Editing a minibinder against a Flavobacteriales thioesterase

The target was a thioesterase from Flavobacteriales.

Target sequence: MKKFEKTFFASWTDLDPNWHVANHNYIKYAADTRVSFFSVIMLDKDKFEDLQIGPVLFYEHMHYYREILMGVEFNVNIEIDGYSEDGKFFSMFQNFYDNQGNHLAHLDLAFGIIDRRTRKLTSMPDTSFEILKKAPKSKTFKILRKEDMRKHGKFPEKNNRQ

Starting minibinder sequence: GEEPVEAGGERYRAVALVVSPMVRGGRPLLQVEVEIRPASVPASDLAAFRRITVNLPVPSIDDMDVQDPAARQRAVEAAAREFQQ

Modelled complex:
């Protein structure tokens, strides 16, 4: 697998009041691209249901470089930025480009696979993980450790309002 | 942009809105969502538009080129044929 991307055409239903693609739709396009990727690694919705597992996002960190206007064709890719040796957690970059090669946005994200019955992280099925290992990698690719999932230094805190 | 396409002697205008790599039943394909209308109808007539999903088999996951012009042309041609039915 040399490249993984999905192509979109910006339509009026995705625009904000300034006739640019609304920021929340960038996340939608990125998520749609990941759904296509999961089908390619043999881990589609039916497989998730059969195994009683599912993906869970830990963070999404988006940078917006250029607006996307109505009628612009653009693509959203996937690059693997890391995975753990045991296949329990993953990091990805997803970059947005127009047809001119302009960089429109960058998404840095991490996810794991959760066992729905135990509510704990579990390994990606071996067949899917072996395909994922052959996917395009970022220039910063590394084998992940648990500490890497706290890249942005954010932890849950209890709200102790009186 | 919109592209002209013919099927069965009729003319249409079509655009590939989304081109997705996909595997279904173990088979790699490009899934294309095509927005299409008869060329005789103005673009302002939104009721005349249809969205038709076309699945184009490819030999392997390494052949899933979402920017391939020939694949897009095959998709819009298939959408035009389906529009006539």
């Amino acid at each position: 697998m040399k490249k993984f991307e999905k192509t979109f055409f910006a339509s009026w239903t995705d625009l904000d009041p300034n006739w640019h693609v609304a920021n929340h739709n960038y996340i939608k396009y990125a998520a749609d691209t990941r759904v296509s990727f999961f089908s390619v690694i043999m881990l589609d919705k039916d497989k998730f249901e059969d195994l009683q597992i599912g993906p869970v996002l830990f963070y999404e960190h988006m940078h917006y470089y250029r607006e996307i206007l109505m009628g612009v064709e653009f693509n959203v890719n996937i690059e693997i930025d890391g995975y753990s040796e045991d296949g329990k957690f993953f990091s990805m970059f997803q970059n947005f480009y127009d047809n001119q090669g302009n960089h429109l946005a960058h998404l840095d994200l991490a996810f794991g696979i959760i066992d729905r019955r135990t509510r704990k992280l579990t390994s990606m099925p071996d067949t899917s993980f072996e395909i994922l290992k052959k996917a395009p990698k970022s220039k910063t690719f590394k084998i992940l450790r648990k500490e890497d999932m706290r890249k942005h230094g954010k932890f849950p805190e209890k709200n102790n309002r009186q | 942009g919109e592209e002209p396409v013919e099927a069965g002697g009729e003319r249409y205008r079509a655009v590939a809105l989304v081109v997705s790599p996909m595997v279904r039943g173990g088979r790699p394909l490009l899934q294309v969502e095509v927005e299409i209308r008869p060329a005789s109808v103005p673009a302002s007539d939104l009721a005349a538009f249809r969205r038709i999903t076309v699945n184009l088999p490819v030999p392997s996951i390494d052949d899933m080129d979402v920017q391939d012009p020939a694949a897009r042309q095959r998709a819009v041609e298939a959408a035009a044929r389906e529009f006539q039915q």

All structures, and the effect of every sequence change, were inferred from computer predictions rather than measured.

The first trial made the edit V18T in the binder's second strand, and predicted affinity did not depart from that of the starting design. Valine had rested against the target's K6 and F8, whereas threonine, similar in shape but carrying a hydroxyl, only grazed the stretch from K6 to F9. The binder's V15 and L17 lost their hold on target F9, including L17's backbone hydrogen bond. Meanwhile, binder A16 met F9, V19 added a hydrogen bond to target T7, and V23 leaned against target S39. These shifts may have cancelled out, and the edit was not kept.

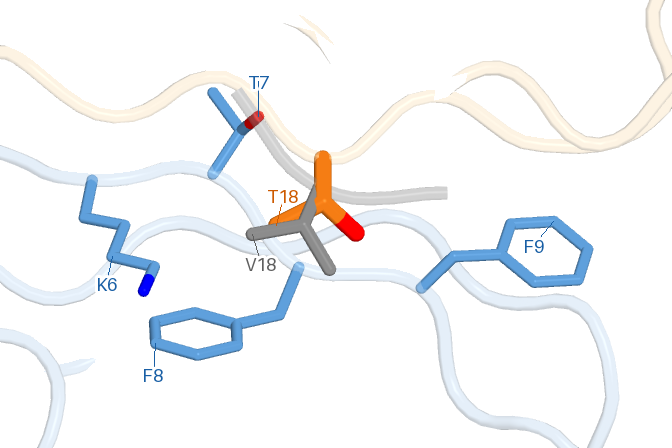
V18T beside the target's K6, T7, F8 and F9, with the old side chain in gray, the new one in orange and target residues in blue. The close-ups each come from a single predicted structure, whose polar contacts are dashed; the description keeps to bonds found in a majority of the models.

The next trial tried A16I, in the same strand. Set against the starting design, this variant was predicted to bind far better. Alanine and isoleucine alike only brushed target F9. Elsewhere, the binder's V19 and R72 gained contacts with target T7, while V18 lost target F8 and V66 lost T7. These exchanges did not readily explain so large a gain. Isoleucine favors strand geometry more than alanine does, so it may have steadied the segment that pairs with the target. A16I was carried forward as the best design so far.

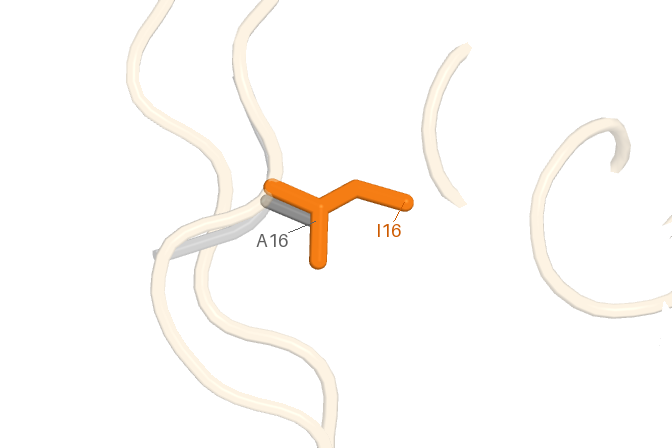
A16I, with no target residue close enough to be drawn.

V19Q, further along that strand, appeared to impair predicted binding severely. Valine had joined target T7 through a backbone hydrogen bond while also nestling against it. Glutamine kept the backbone pairing and added a hydrogen bond, but lost the snug fit, and binder R72 no longer bonded to T7. A longer side chain without valine's branch next to the backbone probably suited this site poorly. The edit was dropped.

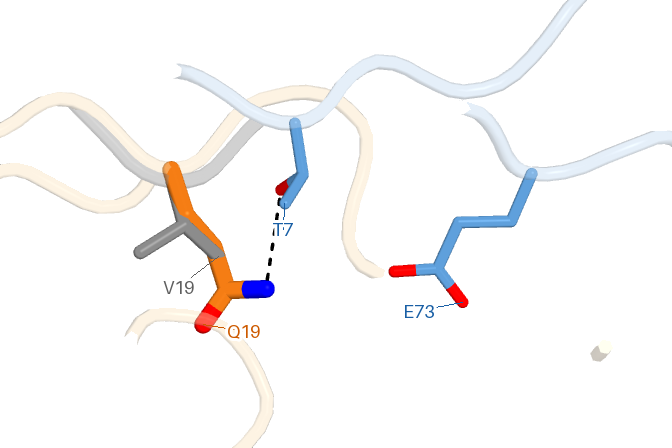
V19Q with the target's T7 and E73.

The predictions placed I61Y, an edit in a binder loop, below the best design so far. Isoleucine had made a simple hydrophobic contact with target V40. Tyrosine retained it, reached target M1 and hydrogen-bonded to the backbone of V40, and binder D62 picked up target K2. However, the binder's P21 and V23 lost contact with the target's K6 and M42, respectively. Accommodating the ring may have disturbed the way the binder's strand was seated, and isoleucine stayed.

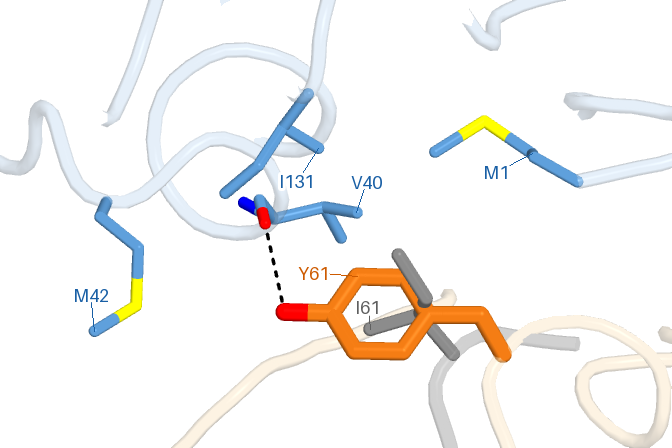
I61Y among the target's M1, V40, M42 and I131.

For I61W, at the same loop position, predicted affinity showed a steep decline from the best design so far. Tryptophan spread across the target's M1, V40 and I131, but the hydrogen bond between the backbone of binder V23 and target S39 disappeared. Both aromatic replacements had touched more of the target and fared worse, the larger one more so, which suggested limited room beside V40. This edit was also discarded.

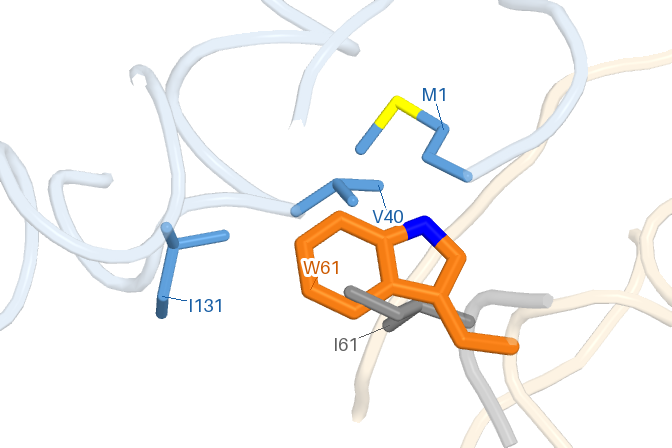
I61W with the target's M1, V40 and I131.

The Q67E variant, altered in a binder loop, was compared with the best design so far, and its modelled binding was weaker. Glutamine had hydrogen-bonded to target E5. Glutamate has almost the same shape but cannot normally donate a hydrogen bond, and it put a negative charge close to that of E5. A new hydrogen bond to target N75 apparently did not offset the likely repulsion, so the edit was not kept.

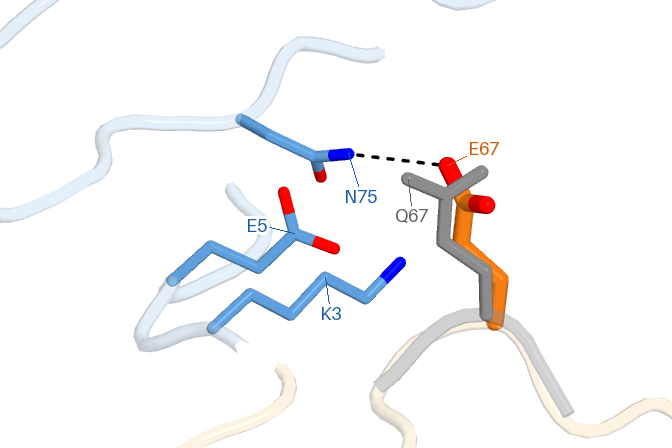
Q67E near the target's K3, E5 and N75.

Q67R, which put the opposite charge there, appeared to have no effect on predicted binding. Arginine replaced the hydrogen bond to target E5 with a salt bridge, but it also came close to the positively charged target K3. Attraction and repulsion may have roughly balanced. Neutral glutamine, which could engage E5 without either charge conflict, remained in place.

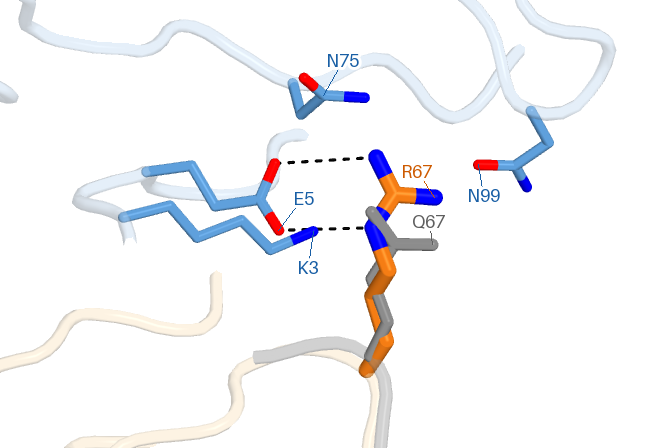
R67 of the Q67R variant and the original side chain, with the target's K3, E5, N75 and N99.

R72W, in the binder's first helix, came out far below the best design so far in predicted binding. Arginine had formed a salt bridge with target E73 and a hydrogen bond with target T7. Tryptophan lay against the target's F9 and E73 but made neither polar link. The binder's V15 and L17 also lost their side-chain contacts with F9, although I16 gained one. Added nonpolar contact seemed a poor substitute for a charge partner to E73, and arginine was retained.

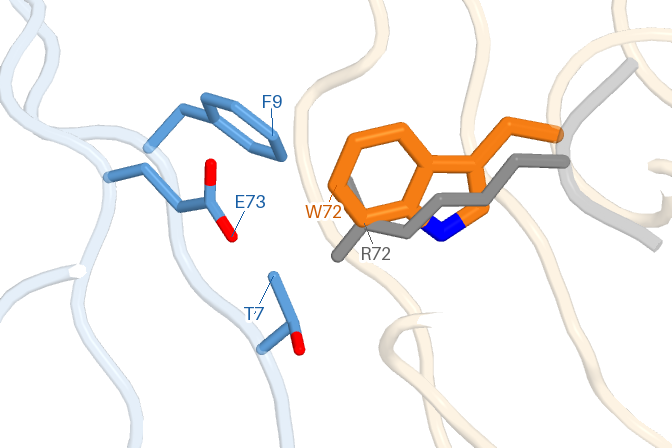
R72W with the target's T7, F9 and E73.

The loop edit D62V brought a decline in expected affinity from the best design so far. Aspartate had hydrogen-bonded to the backbone of target M1, at the very start of the chain. Valine has no side-chain group capable of that bond and hardly reached M1. No other contacts changed, so the missing bond was the simplest explanation. The edit was set aside.

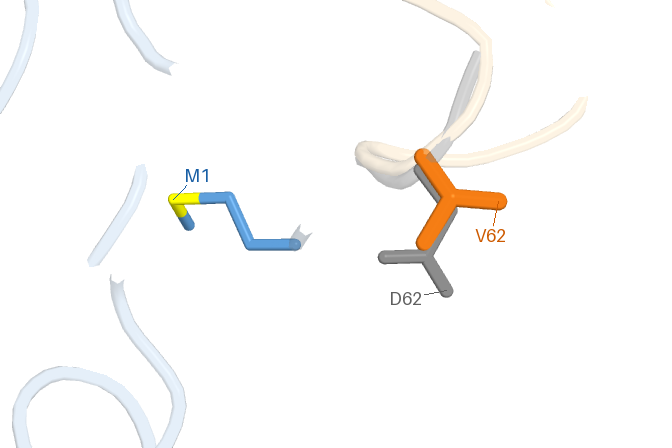
D62V next to the target's M1.

The following trial returned to V18T in the second strand, now in the presence of I16. Set against the best design so far, the variant was predicted to bind better. Threonine lay against target K6 just as valine had, and no contacts changed elsewhere, so the contacts did not explain the gain. Threonine retains a strand-favoring branch, and its hydroxyl may suit the surroundings of a lysine. Since the same edit had been neutral alongside A16, its value apparently depended on context. The design carrying A16I and V18T became the best design so far.

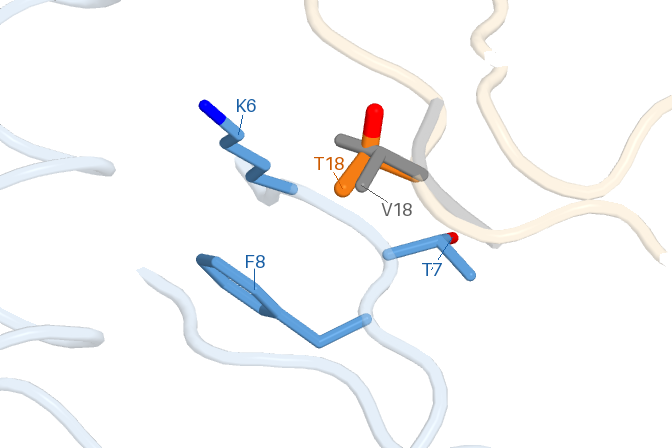
V18T in the design carrying I16, with the target's K6, T7 and F8.

L29I, in the binder's third strand, appeared to leave predicted binding unchanged. Neither leucine nor isoleucine was in consistent contact with the target. Exchanging hydrophobic side chains of equal size there presumably gave the interface little to respond to, and the edit was not carried forward.

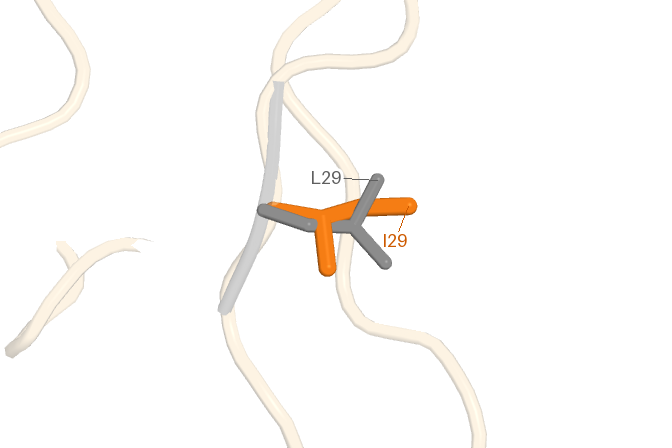
L29I, with no target residue near enough to be shown.

The predictions put V19T, back in the second strand, level with the best design so far. Threonine preserved the backbone pairing with target T7 and exchanged valine's nonpolar contact for further hydrogen bonding to it. The binder's T18 and V66 gained contacts with the target's F8 and T7, respectively, while binder Q67 and R72 lost their hydrogen bonds to target E5 and T7. A polar group was evidently tolerated at position 19, which suggested that glutamine's trouble had been its length or shape. With nothing gained overall, valine stayed.

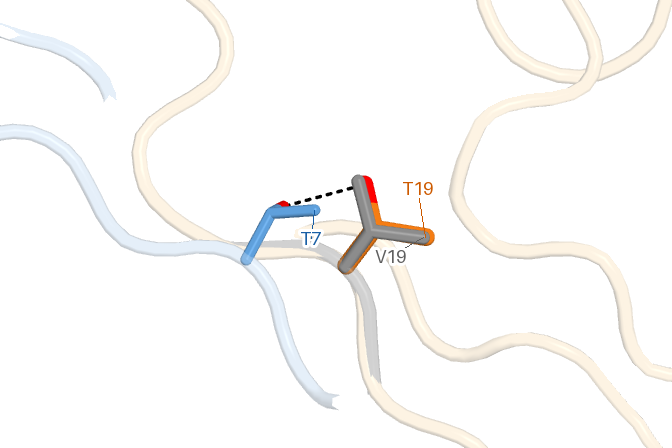
V19T beside the target's T7.

With V19H at the same strand position, computed affinity fell sharply from the best design so far. Histidine kept both the backbone pairing and the close contact with target T7, but the rest of the strand sat differently. Binder S20 lost its hydrogen bond to target K6, and binder P21 came away from target E5 and K6. Instead, the binder's S20 and M22 met target S36, and T18 met target F8. The ring may have pushed the strand out of position, consistent with a preference for the small, branched shape of valine and threonine. The edit was dropped.

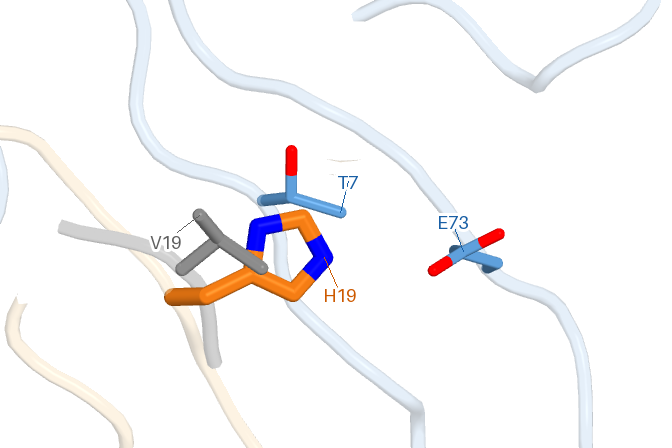
V19H with the target's T7 and E73.

The L46D variant, changed in a binder loop, was indistinguishable in predicted binding from the best design so far. Replacing a hydrophobic side chain with a charged one is a drastic change, but neither residue made lasting contact with the target, which probably explained the indifference. Leucine was left in place.

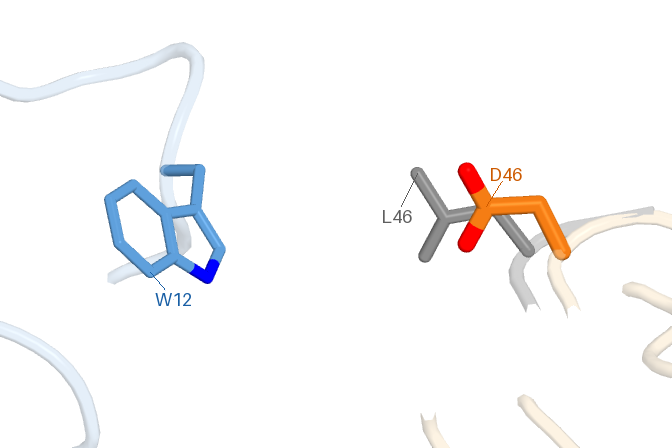
L46D with the target's W12.

M22L, in the second strand, appeared to make no difference to modelled binding. Methionine had only skimmed the target's S39 and V40, and leucine did the same. This position seemed to lie at the fringe of the interface, where either hydrophobic side chain would serve. The edit was not kept.

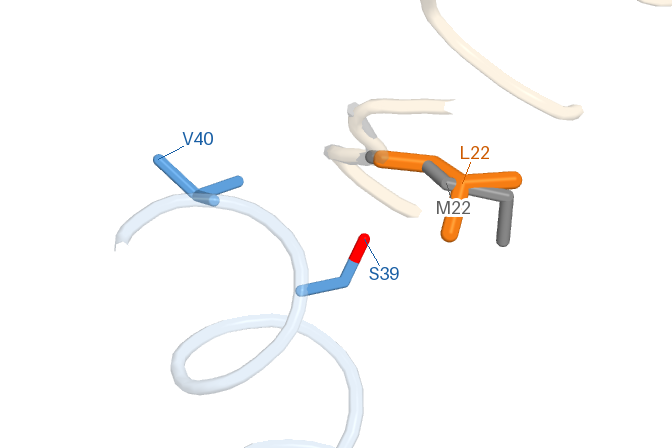
M22L near the target's S39 and V40.

The helix edit R72Q was predicted to bind far less well than the best design so far. Glutamine, shorter and uncharged, made only glancing contact with the target's F9 and E73, losing both the salt bridge to E73 and the hydrogen bond to target T7. The backbone of binder V66 bonded to T7 instead, and binder I16 took over from V15 against F9, without rescuing the result. Polarity alone seemed insufficient without arginine's reach and charge, and the edit was discarded.

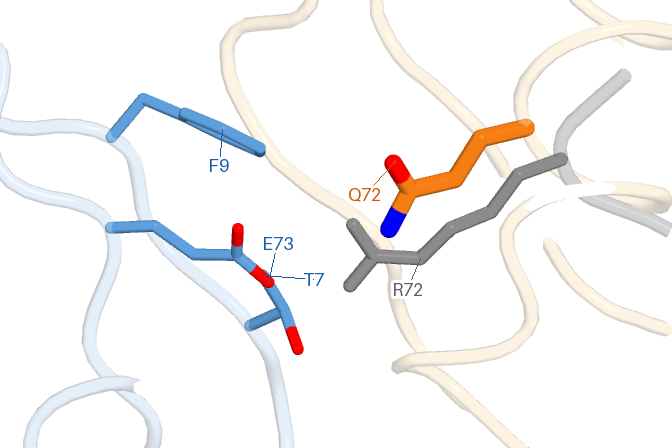
R72Q with the target's T7, F9 and E73.

R72M, at the same helix position, gave a decline in predicted affinity from the best design so far, though a less severe one than glutamine had. Methionine settled against target F9 but made neither of arginine's polar links, and binder I16 again replaced V15 on F9. Its flexible, nonpolar chain may have recovered a little by fitting against that ring. Every replacement tried here had lost the salt bridge to target E73 and fared worse, so arginine stayed.

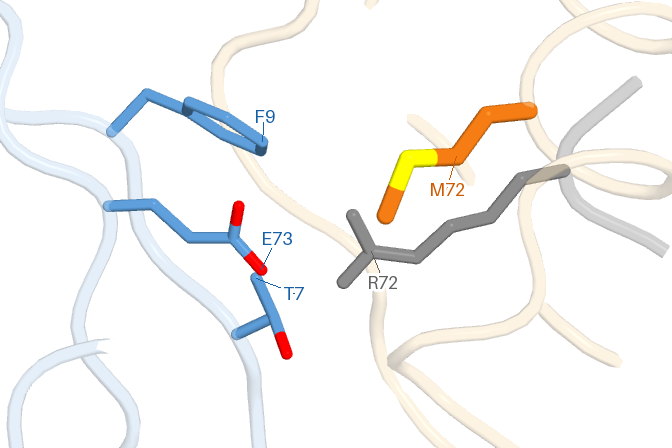
R72M with the target's T7, F9 and E73.

The best design overall carried A16I and V18T and was predicted to bind far better than the starting design, with a confidently modelled interface.

Final minibinder sequence: GEEPVEAGGERYRAVILTVSPMVRGGRPLLQVEVEIRPASVPASDLAAFRRITVNLPVPSIDDMDVQDPAARQRAVEAAAREFQQ

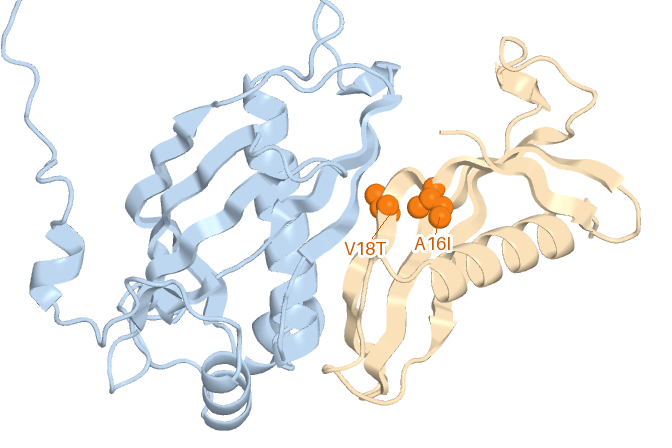
The whole final complex, with the target in pale blue, the binder in pale orange and the side chains that differ from the start as orange spheres.

Taken together, the predictions favored a binder strand laid along the target's E5 to F9, with the backbones of binder L17 and V19 paired to target F9 and T7. Small or moderate side chains branched next to the backbone suited this strand: isoleucine at 16, threonine at 18 once I16 was present, and valine or threonine at 19, where glutamine and histidine were costly. The binder's V15 against target F9, S20 against K6, P21 against F4 to K6, and V23 against S39 and V40 also carried the interface, although none was edited.

Around that strand, the predictions favored arginine at binder position 72 to meet target E73, aspartate over valine at 62 to bond with the backbone of target M1, and glutamine or arginine at 67 facing target E5. Target V40, also contacted by binder M64, was best served by the compact isoleucine at 61. Binder positions 22, 29 and 46 were indifferent to the edits tried. The predictions argued against aromatic bulk at 61, longer or ring-shaped side chains at 19, a negative charge at 67 and the loss of arginine at 72, even when the replacement brought new contacts with the target.